The target was a DUF6299 domain-containing protein from Streptomyces.

Target sequence: MSLRHVAGAVVGATLLLGAAPAAGASSDPYGRLTIDRIGHLTRGAITLSGTYRCLRSSGPVFVSSSVSQGDPRVRHGVGGSLAVCDGTRHRWTNSAGSYGMYRRGRAHVEATVMELSATGLPLPHFHAVRRQDVTLVRG

Starting sequence of the 74-residue minibinder: DEEKKEIIKNGFKIAIVALKAVGEDELAKVFEKIAELDLSEQIESLKNLNRTKPLTLKLITITNAMLVILKLQQ

Predicted complex (target, then binder):
Amino acid sequence: MSLRHVAGAVVGATLLLGAAPAAGASSDPYGRLTIDRIGHLTRGAITLSGTYRCLRSSGPVFVSSSVSQGDPRVRHGVGGSLAVCDGTRHRWTNSAGSYGMYRRGRAHVEATVMELSATGLPLPHFHAVRRQDVTLVRG
Amino acid sequence: DEEKKEIIKNGFKIAIVALKAVGEDELAKVFEKIAELDLSEQIESLKNLNRTKPLTLKLITITNAMLVILKLQQ
Repeated sequence: MSLRHVAGAVVGATLLLGAAPAAGASSDPYGRLTIDRIGHLTRGAITLSGTYRCLRSSGPVFVSSSVSQGDPRVRHGVGGSLAVCDGTRHRWTNSAGSYGMYRRGRAHVEATVMELSATGLPLPHFHAVRRQDVTLVRG
Repeated sequence: DEEKKEIIKNGFKIAIVALKAVGEDELAKVFEKIAELDLSEQIESLKNLNRTKPLTLKLITITNAMLVILKLQQ
């Protein structure tokens, strides 16, 4: 009996956790998006950042971000970036004027990797969506 | 300069069609008015939408996409 037969039991356990493939089929199974846990406040600006991945696209793809702090019904866009969908991980960094609207501490961030479809109407197609809290710090 | 104007015009056309496709006819009309402005005014108007109007995920994403297009032309 070789040690290779132990690997078969591990594969079986992985199959029991096979819910992951269904989650990937909702938008883009290769789409990934992270939001850095620290966001930055400078004089007059807010900056958010993270990573993304997407495999391919038929139209332009954007990394979009937005922030809410205090009233959850109030959400402001924090810029966008062009995305490169080549199957590898890239960083994104988005900034916007703050206009005194933000303070140090907890903020709720939403980010997206969104393609405007080239087939028919330019409907939004989301490769990835991420929502999480970040800590806003000075600098 | 004429190439930049054509890119901007096409970007707004795409954004307006996307807004109409997701049922946002009133915001699409706002984008039509913004499209008539010069580049710096277009950028400031979209930044102002981000700052003052409570927008959904789709609307923020379309607004930010148009901002990307405009900023590339500066």

All structures and binding effects described here were predicted by computation, and none was measured.

The first trial introduced L57E/T61K into binder helix 4. Leu57 had rested against target Thr112 and Val129, while Thr61 had touched target Ser64, Met114 and Phe126 and hydrogen-bonded to Thr112. The variant was predicted to bind far worse. Glu57 paired with target Arg75 and Lys61 with target Glu110, but the binder shifted and its Lys58 left target Phe126. The new salt bridges apparently could not make up for the disturbed fit.

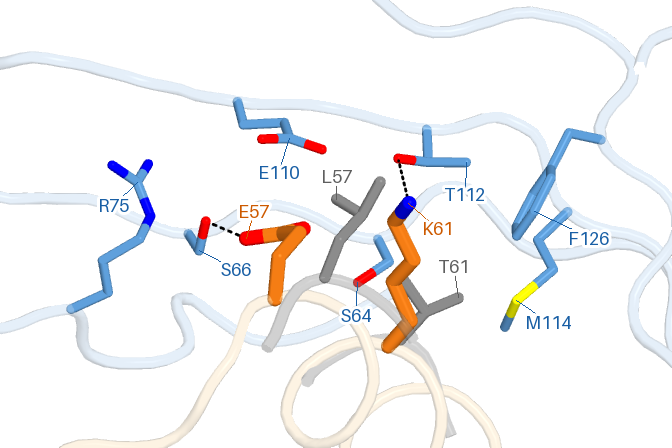
L57E/T61K near target Ser66, Arg75, Glu110, Thr112 and Phe126, with old side chains gray, new ones orange and target residues blue. Here and below, any dashes link polar atoms that lie close in one sampled model; the text counts only contacts that most of the models share.

T61L changed the same threonine alone, offering target Ser64, Thr112, Met114 and Phe126 a hydrocarbon side chain. Predicted affinity decreased sharply. No reliable binding mode emerged, suggesting that leucine was too bulky or too nonpolar for this partly polar site.

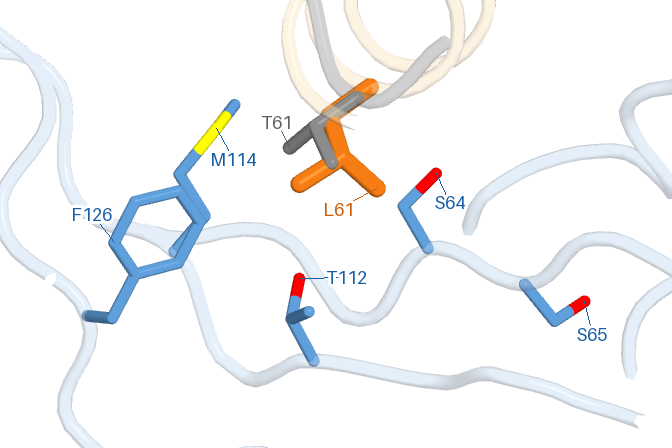
T61L with target Ser64, Thr112, Met114 and Phe126.

Next came R51H/A65W. Arg51 in helix 3 had made a backbone hydrogen bond with target His76 and lain against Tyr99 and Met101, while Ala65 in helix 4 had touched target Phe62. The calculation strongly disfavored the pair and could not place the binder with confidence. Histidine may have lacked reach, or tryptophan may have lacked room.

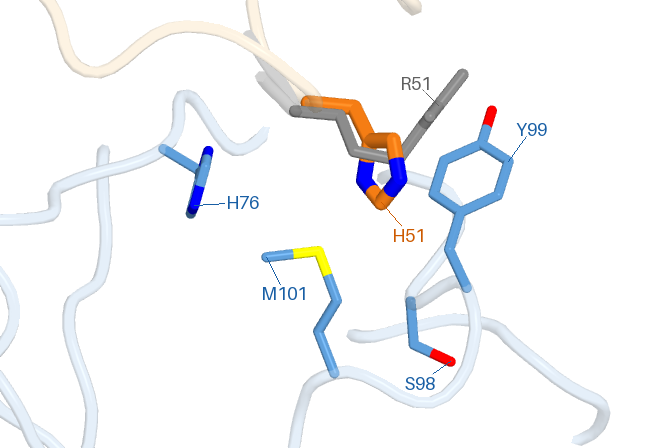
R51H with target His76, Tyr99 and Met101.

K53T/I62L altered two peripheral binder residues: Lys53, in a loop, had grazed target Arg75, and Ile62, in helix 4, had grazed target Pro124. This variant was inferior by the score. Thr53 remained marginal, Leu62 brushed target Met114 and Leu116, and the binder moved, its Arg51 gaining a hydrogen bond to target Tyr99. These contacts did not clearly explain the loss.

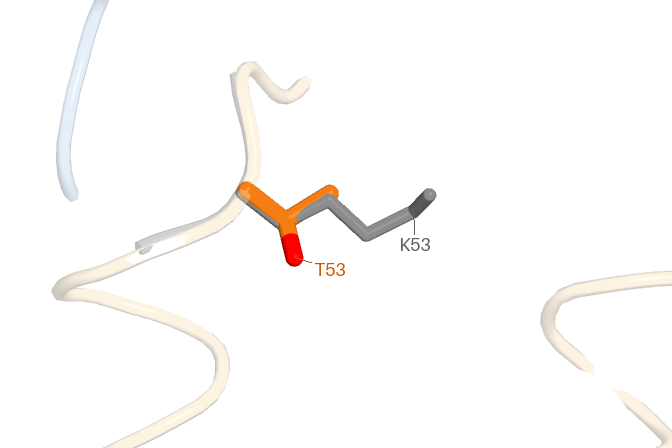
K53T, with the old binder laid onto the new pose and no target residue close enough to draw.

In A21I/K71V, the binder's original Ala21 and Lys71 had only skimmed target Leu123 and Ser95, respectively. The pair was predicted to be highly deleterious. No dependable complex was obtained, so the cause remained uncertain, although two β-branched replacements might have strained the binder's fold.

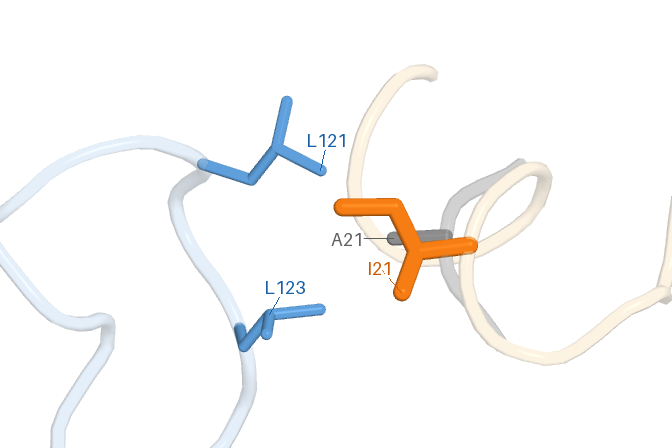
A21I, laid onto the earlier design's pose, with target Leu121 and Leu123.

S40K/K47E, again made in the starting design, changed two helix 3 residues that had no persistent contact with the target. The variant was predicted to bind better and became the working design. Neither new side chain engaged the target, though binder Leu57 gained contact with target Glu110. The benefit was presumably indirect, perhaps from redistributed surface charge, and could not be assigned to either mutation.

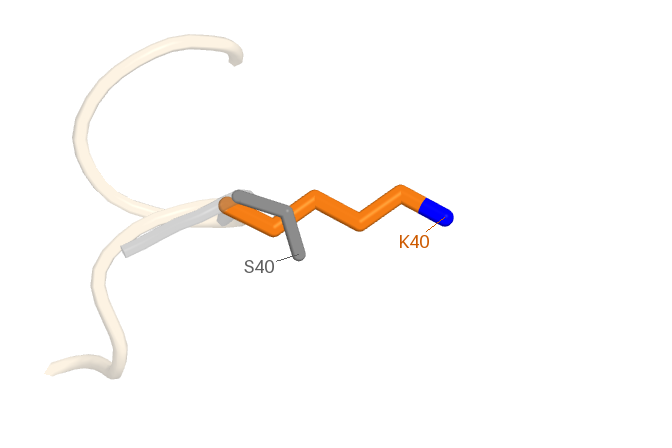
S40K, with no target residue close enough to draw.

L57M/V68M placed two methionines in helix 4. Leu57 had contacted target Glu110, Thr112 and Val129, and Val68 had covered target Phe62, Gly80, Ser81 and Leu82. Predicted affinity fell steeply. Both methionines kept those partners and Met57 also reached target Phe126, but binder Ile69 lost target Phe62 and binder Ala18 lost target Pro124. The longer, more flexible side chains may have unsettled neighboring packing.

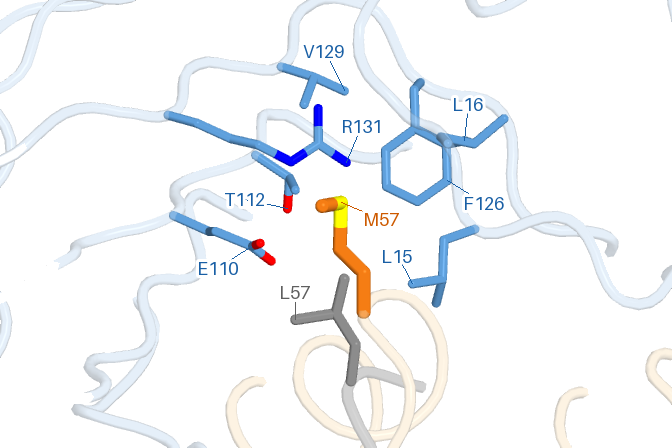
L57M with target Glu110, Thr112, Phe126 and Val129.

L59G removed a helix 4 side chain that had made no lasting contact with the target. The calculation favored it, and it joined S40K/K47E in the working design. Gly59 did not engage the target either, but binder Ile60 now reached target Gly77 and binder Ile62 settled against target Met114. Glycine usually destabilizes helices, yet here the loss of bulk may have let the helix seat more closely.

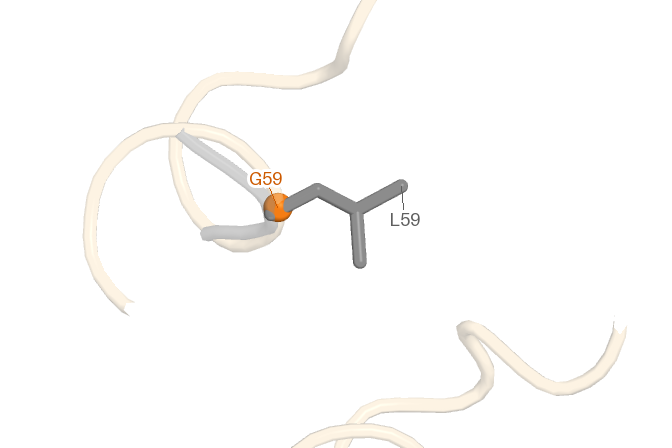
L59G, with no target residue near enough to show.

R51E/A65K reversed the charge of the arginine beside target His76, Tyr99 and Met101 and replaced the alanine facing target Phe62. The result was far inferior by the score, and its binding geometry was uncertain. Glutamate may have packed less well than arginine, or the long, charged lysine may have fitted poorly against the aromatic ring.

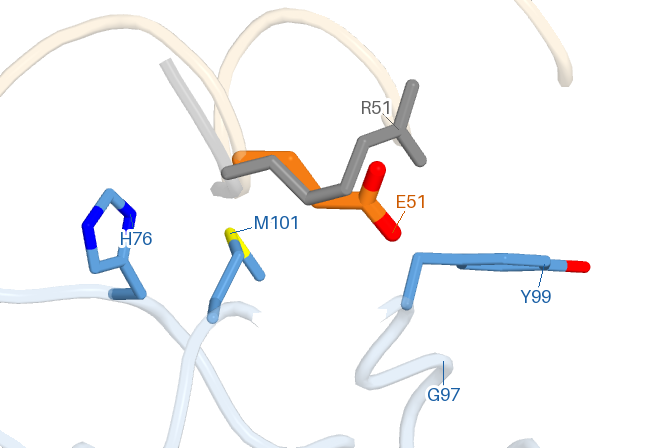
R51E with target His76, Tyr99 and Met101.

In helix 1, I14L exchanged an isoleucine lying against target Pro122 for its isomer. The mutation was predicted to be neutral and was not kept. Leu14 retained the proline contact, which probably required little more than a nonpolar surface, although some packing elsewhere was lost.

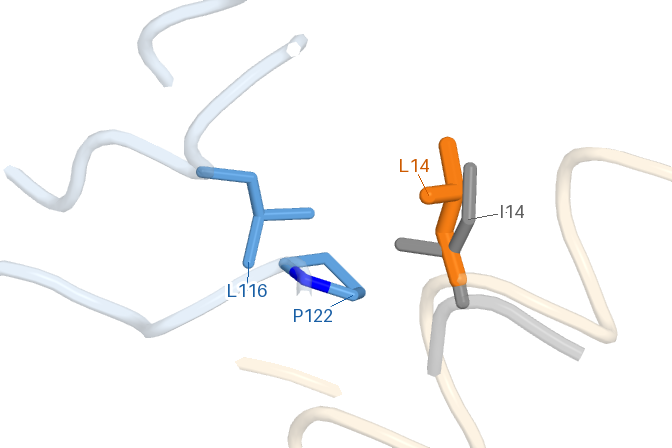
I14L with target Leu116 and Pro122.

I14F/T61N enlarged the same neighbor of target Pro122 and replaced the threonine that had hydrogen-bonded to target Thr112. The variant was predicted to bind worse. Phe14 added target Val10 and Leu116 to its contacts, while Asn61 hydrogen-bonded to target Ser64 and kept Met114 but lost Thr112 and Phe126. Polarity alone may not have sufficed at position 61, though the phenylalanine could also have contributed.

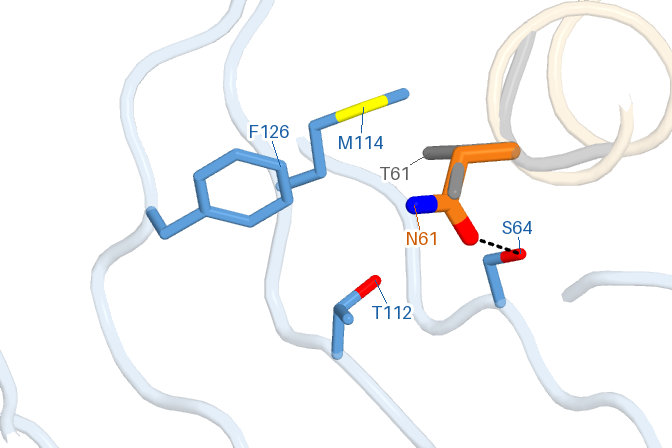
T61N, with the old binder laid onto the new pose, near target Ser64, Thr112, Met114 and Phe126.

L57E was then made alone, replacing the leucine that lay across target Glu110, Thr112 and Val129. Predicted affinity was essentially unchanged, and leucine stayed. Glu57 formed a hydrogen bond to target Ser66 and a salt bridge to Arg75, gains plausibly offset by repulsion from target Glu110. Binder Thr61 also traded its hydrogen bond to target Thr112 for simple packing. Although the background differed, this pointed to T61K as the main liability in the first trial.

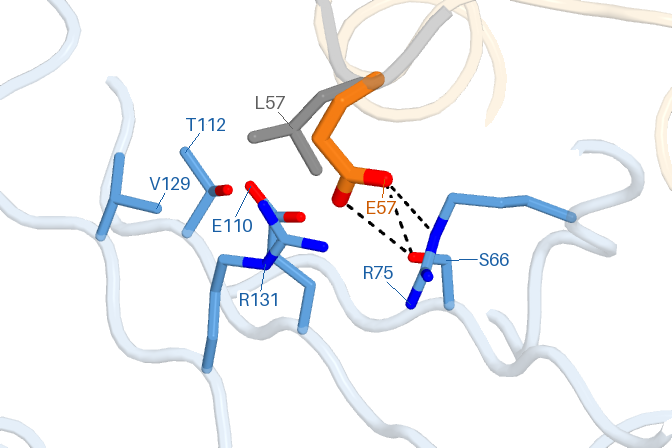
L57E with target Ser66, Arg75, Glu110, Thr112 and Val129.

I14V/V17E changed two helix 1 residues that had both leaned on target Pro122. The calculation neither favored nor disfavored the pair, and it was not carried forward. Val14 touched target Leu116 instead, while Glu17 stayed against the proline. This patch appeared permissive, perhaps because a carboxylate there could remain in solvent.

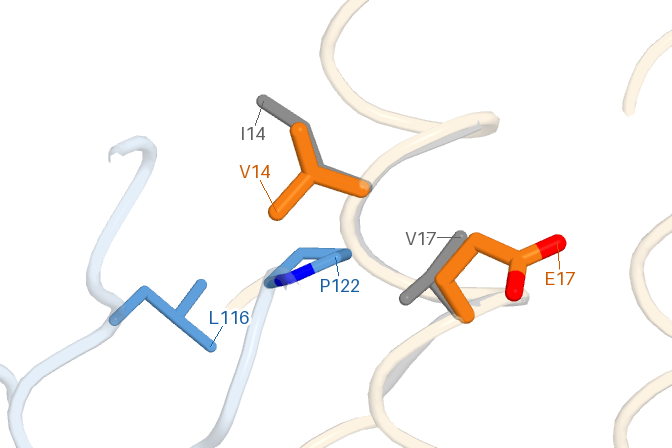
I14V/V17E with target Leu116 and Pro122.

I69E put a glutamate in helix 4, where isoleucine had contacted target Phe62. The variant was predicted to bind much worse. Glu69 still touched the ring, but contacts with target Gly77, Phe126 and Val129 were lost elsewhere. Holding a charge against a nonpolar surface probably carried a desolvation cost, with no partner to repay it.

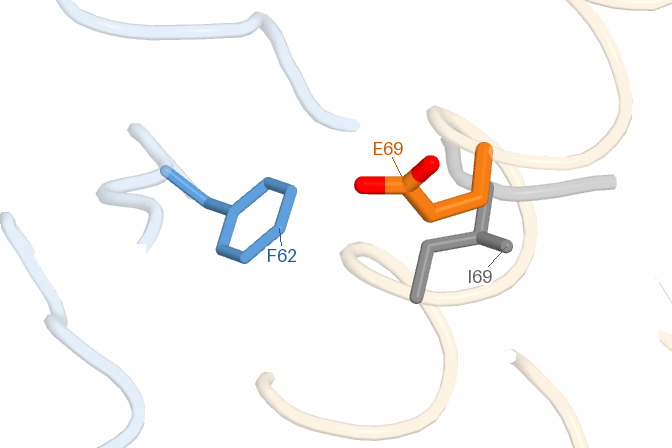
I69E with target Phe62.

A65L enlarged another binder residue facing target Phe62 while keeping it hydrophobic. It was strongly disfavored by the calculation. Leu65 maintained the contact, but binder Asn50 lost its backbone hydrogen bond to target Gly77, and binder Ile60 also parted from that glycine. The extra bulk likely wedged the surfaces apart, which would also fit the earlier variants carrying tryptophan and lysine here.

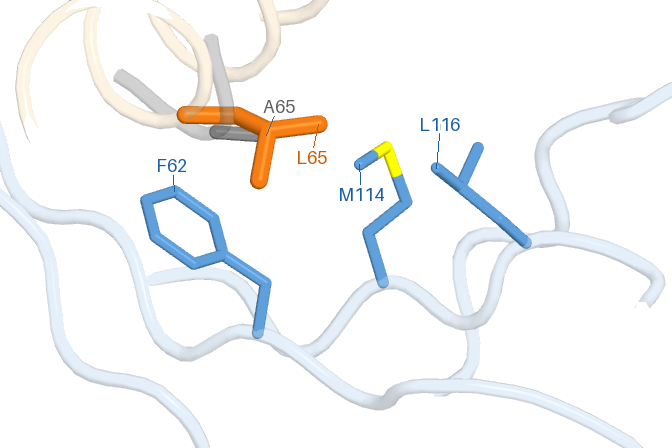
A65L with target Phe62, Met114 and Leu116.

N64Q/A65G lengthened one helix 4 residue and trimmed the next. Asn64 had hydrogen-bonded to target Ser64 and the backbone of target Ser65 and Gly79, while Ala65 had met target Phe62. Predicted affinity decreased greatly. Gln64 bonded to the backbone of target Ser65 and Gly80 but no longer to Ser64 or Gly79, and binder Gly65 scarcely reached the ring. Binder Asn50 also exchanged its bond to target His76 for one to Gly79. The rearranged network, the missing methyl group or both could have been responsible.

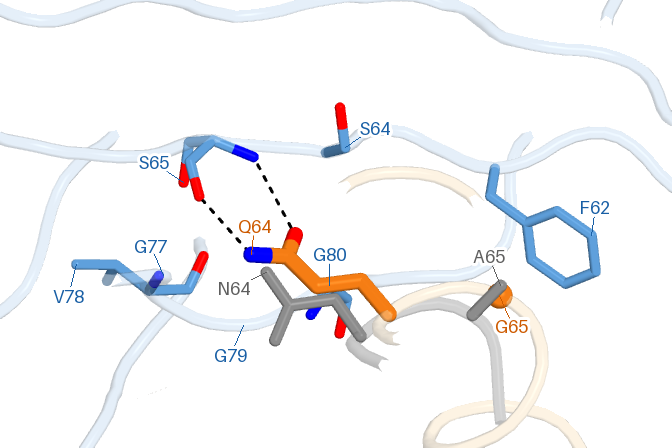
N64Q/A65G with target Phe62, Ser64, Ser65, Gly79 and Gly80.

T61S removed a methyl group from the threonine set among target Ser64, Thr112, Met114 and Phe126. The variant was about equal by the score and was not adopted. Ser61 preserved the hydrogen bond to target Thr112 and the packing against Met114 and Phe126, suggesting that a small hydroxyl-bearing residue was sufficient.

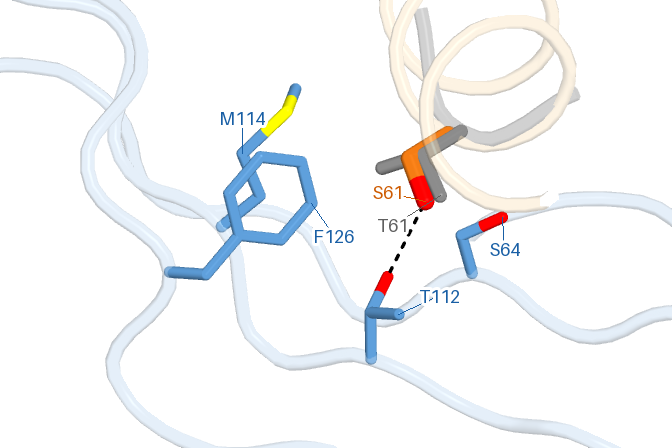
T61S with target Ser64, Thr112, Met114 and Phe126.

The best design overall was S40K/K47E/L59G, which had a confidently modelled interface and was predicted to bind far better than the starting design.

Final sequence: DEEKKEIIKNGFKIAIVALKAVGEDELAKVFEKIAELDLKEQIESLENLNRTKPLTLKGITITNAMLVILKLQQ

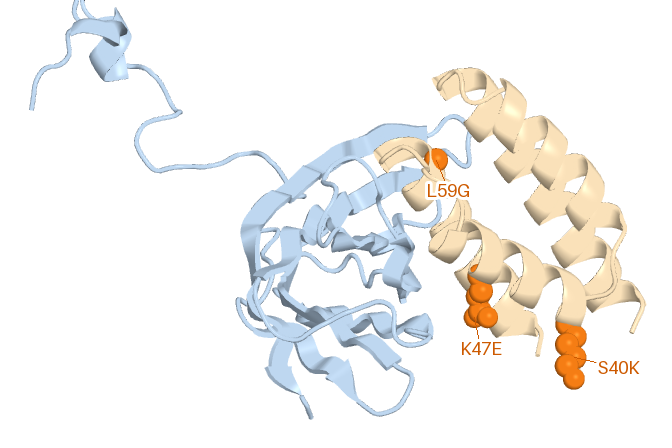
The final complex, with the target pale blue, the binder pale orange and side chains that differ from the start as orange spheres.

Taken together, the predictions favored a binder whose helix 4 lay closely along the target's strands. On that helix they preferred a small hydroxyl-bearing residue at position 61, facing target Thr112, Met114 and Phe126, and the hydrogen-bond network of Asn64. Around target Phe62 they favored the small Ala65 and the hydrophobic Val68 and Ile69. Binder Asn50 and Arg51 added backbone hydrogen bonds at target His76 and Gly77, although position 50 was never mutated and positions 51, 64 and 68 were changed only in pairs. Binder positions 14 and 17, near target Pro122, were more tolerant, and position 57 accepted leucine or glutamate.

The calculations argued against larger residues at binder positions 61 and 65 and against charge beside target Phe62, and added contacts or salt bridges did not guarantee a gain. The predicted improvements came from positions outside the direct interface, with the contacting side chains left intact.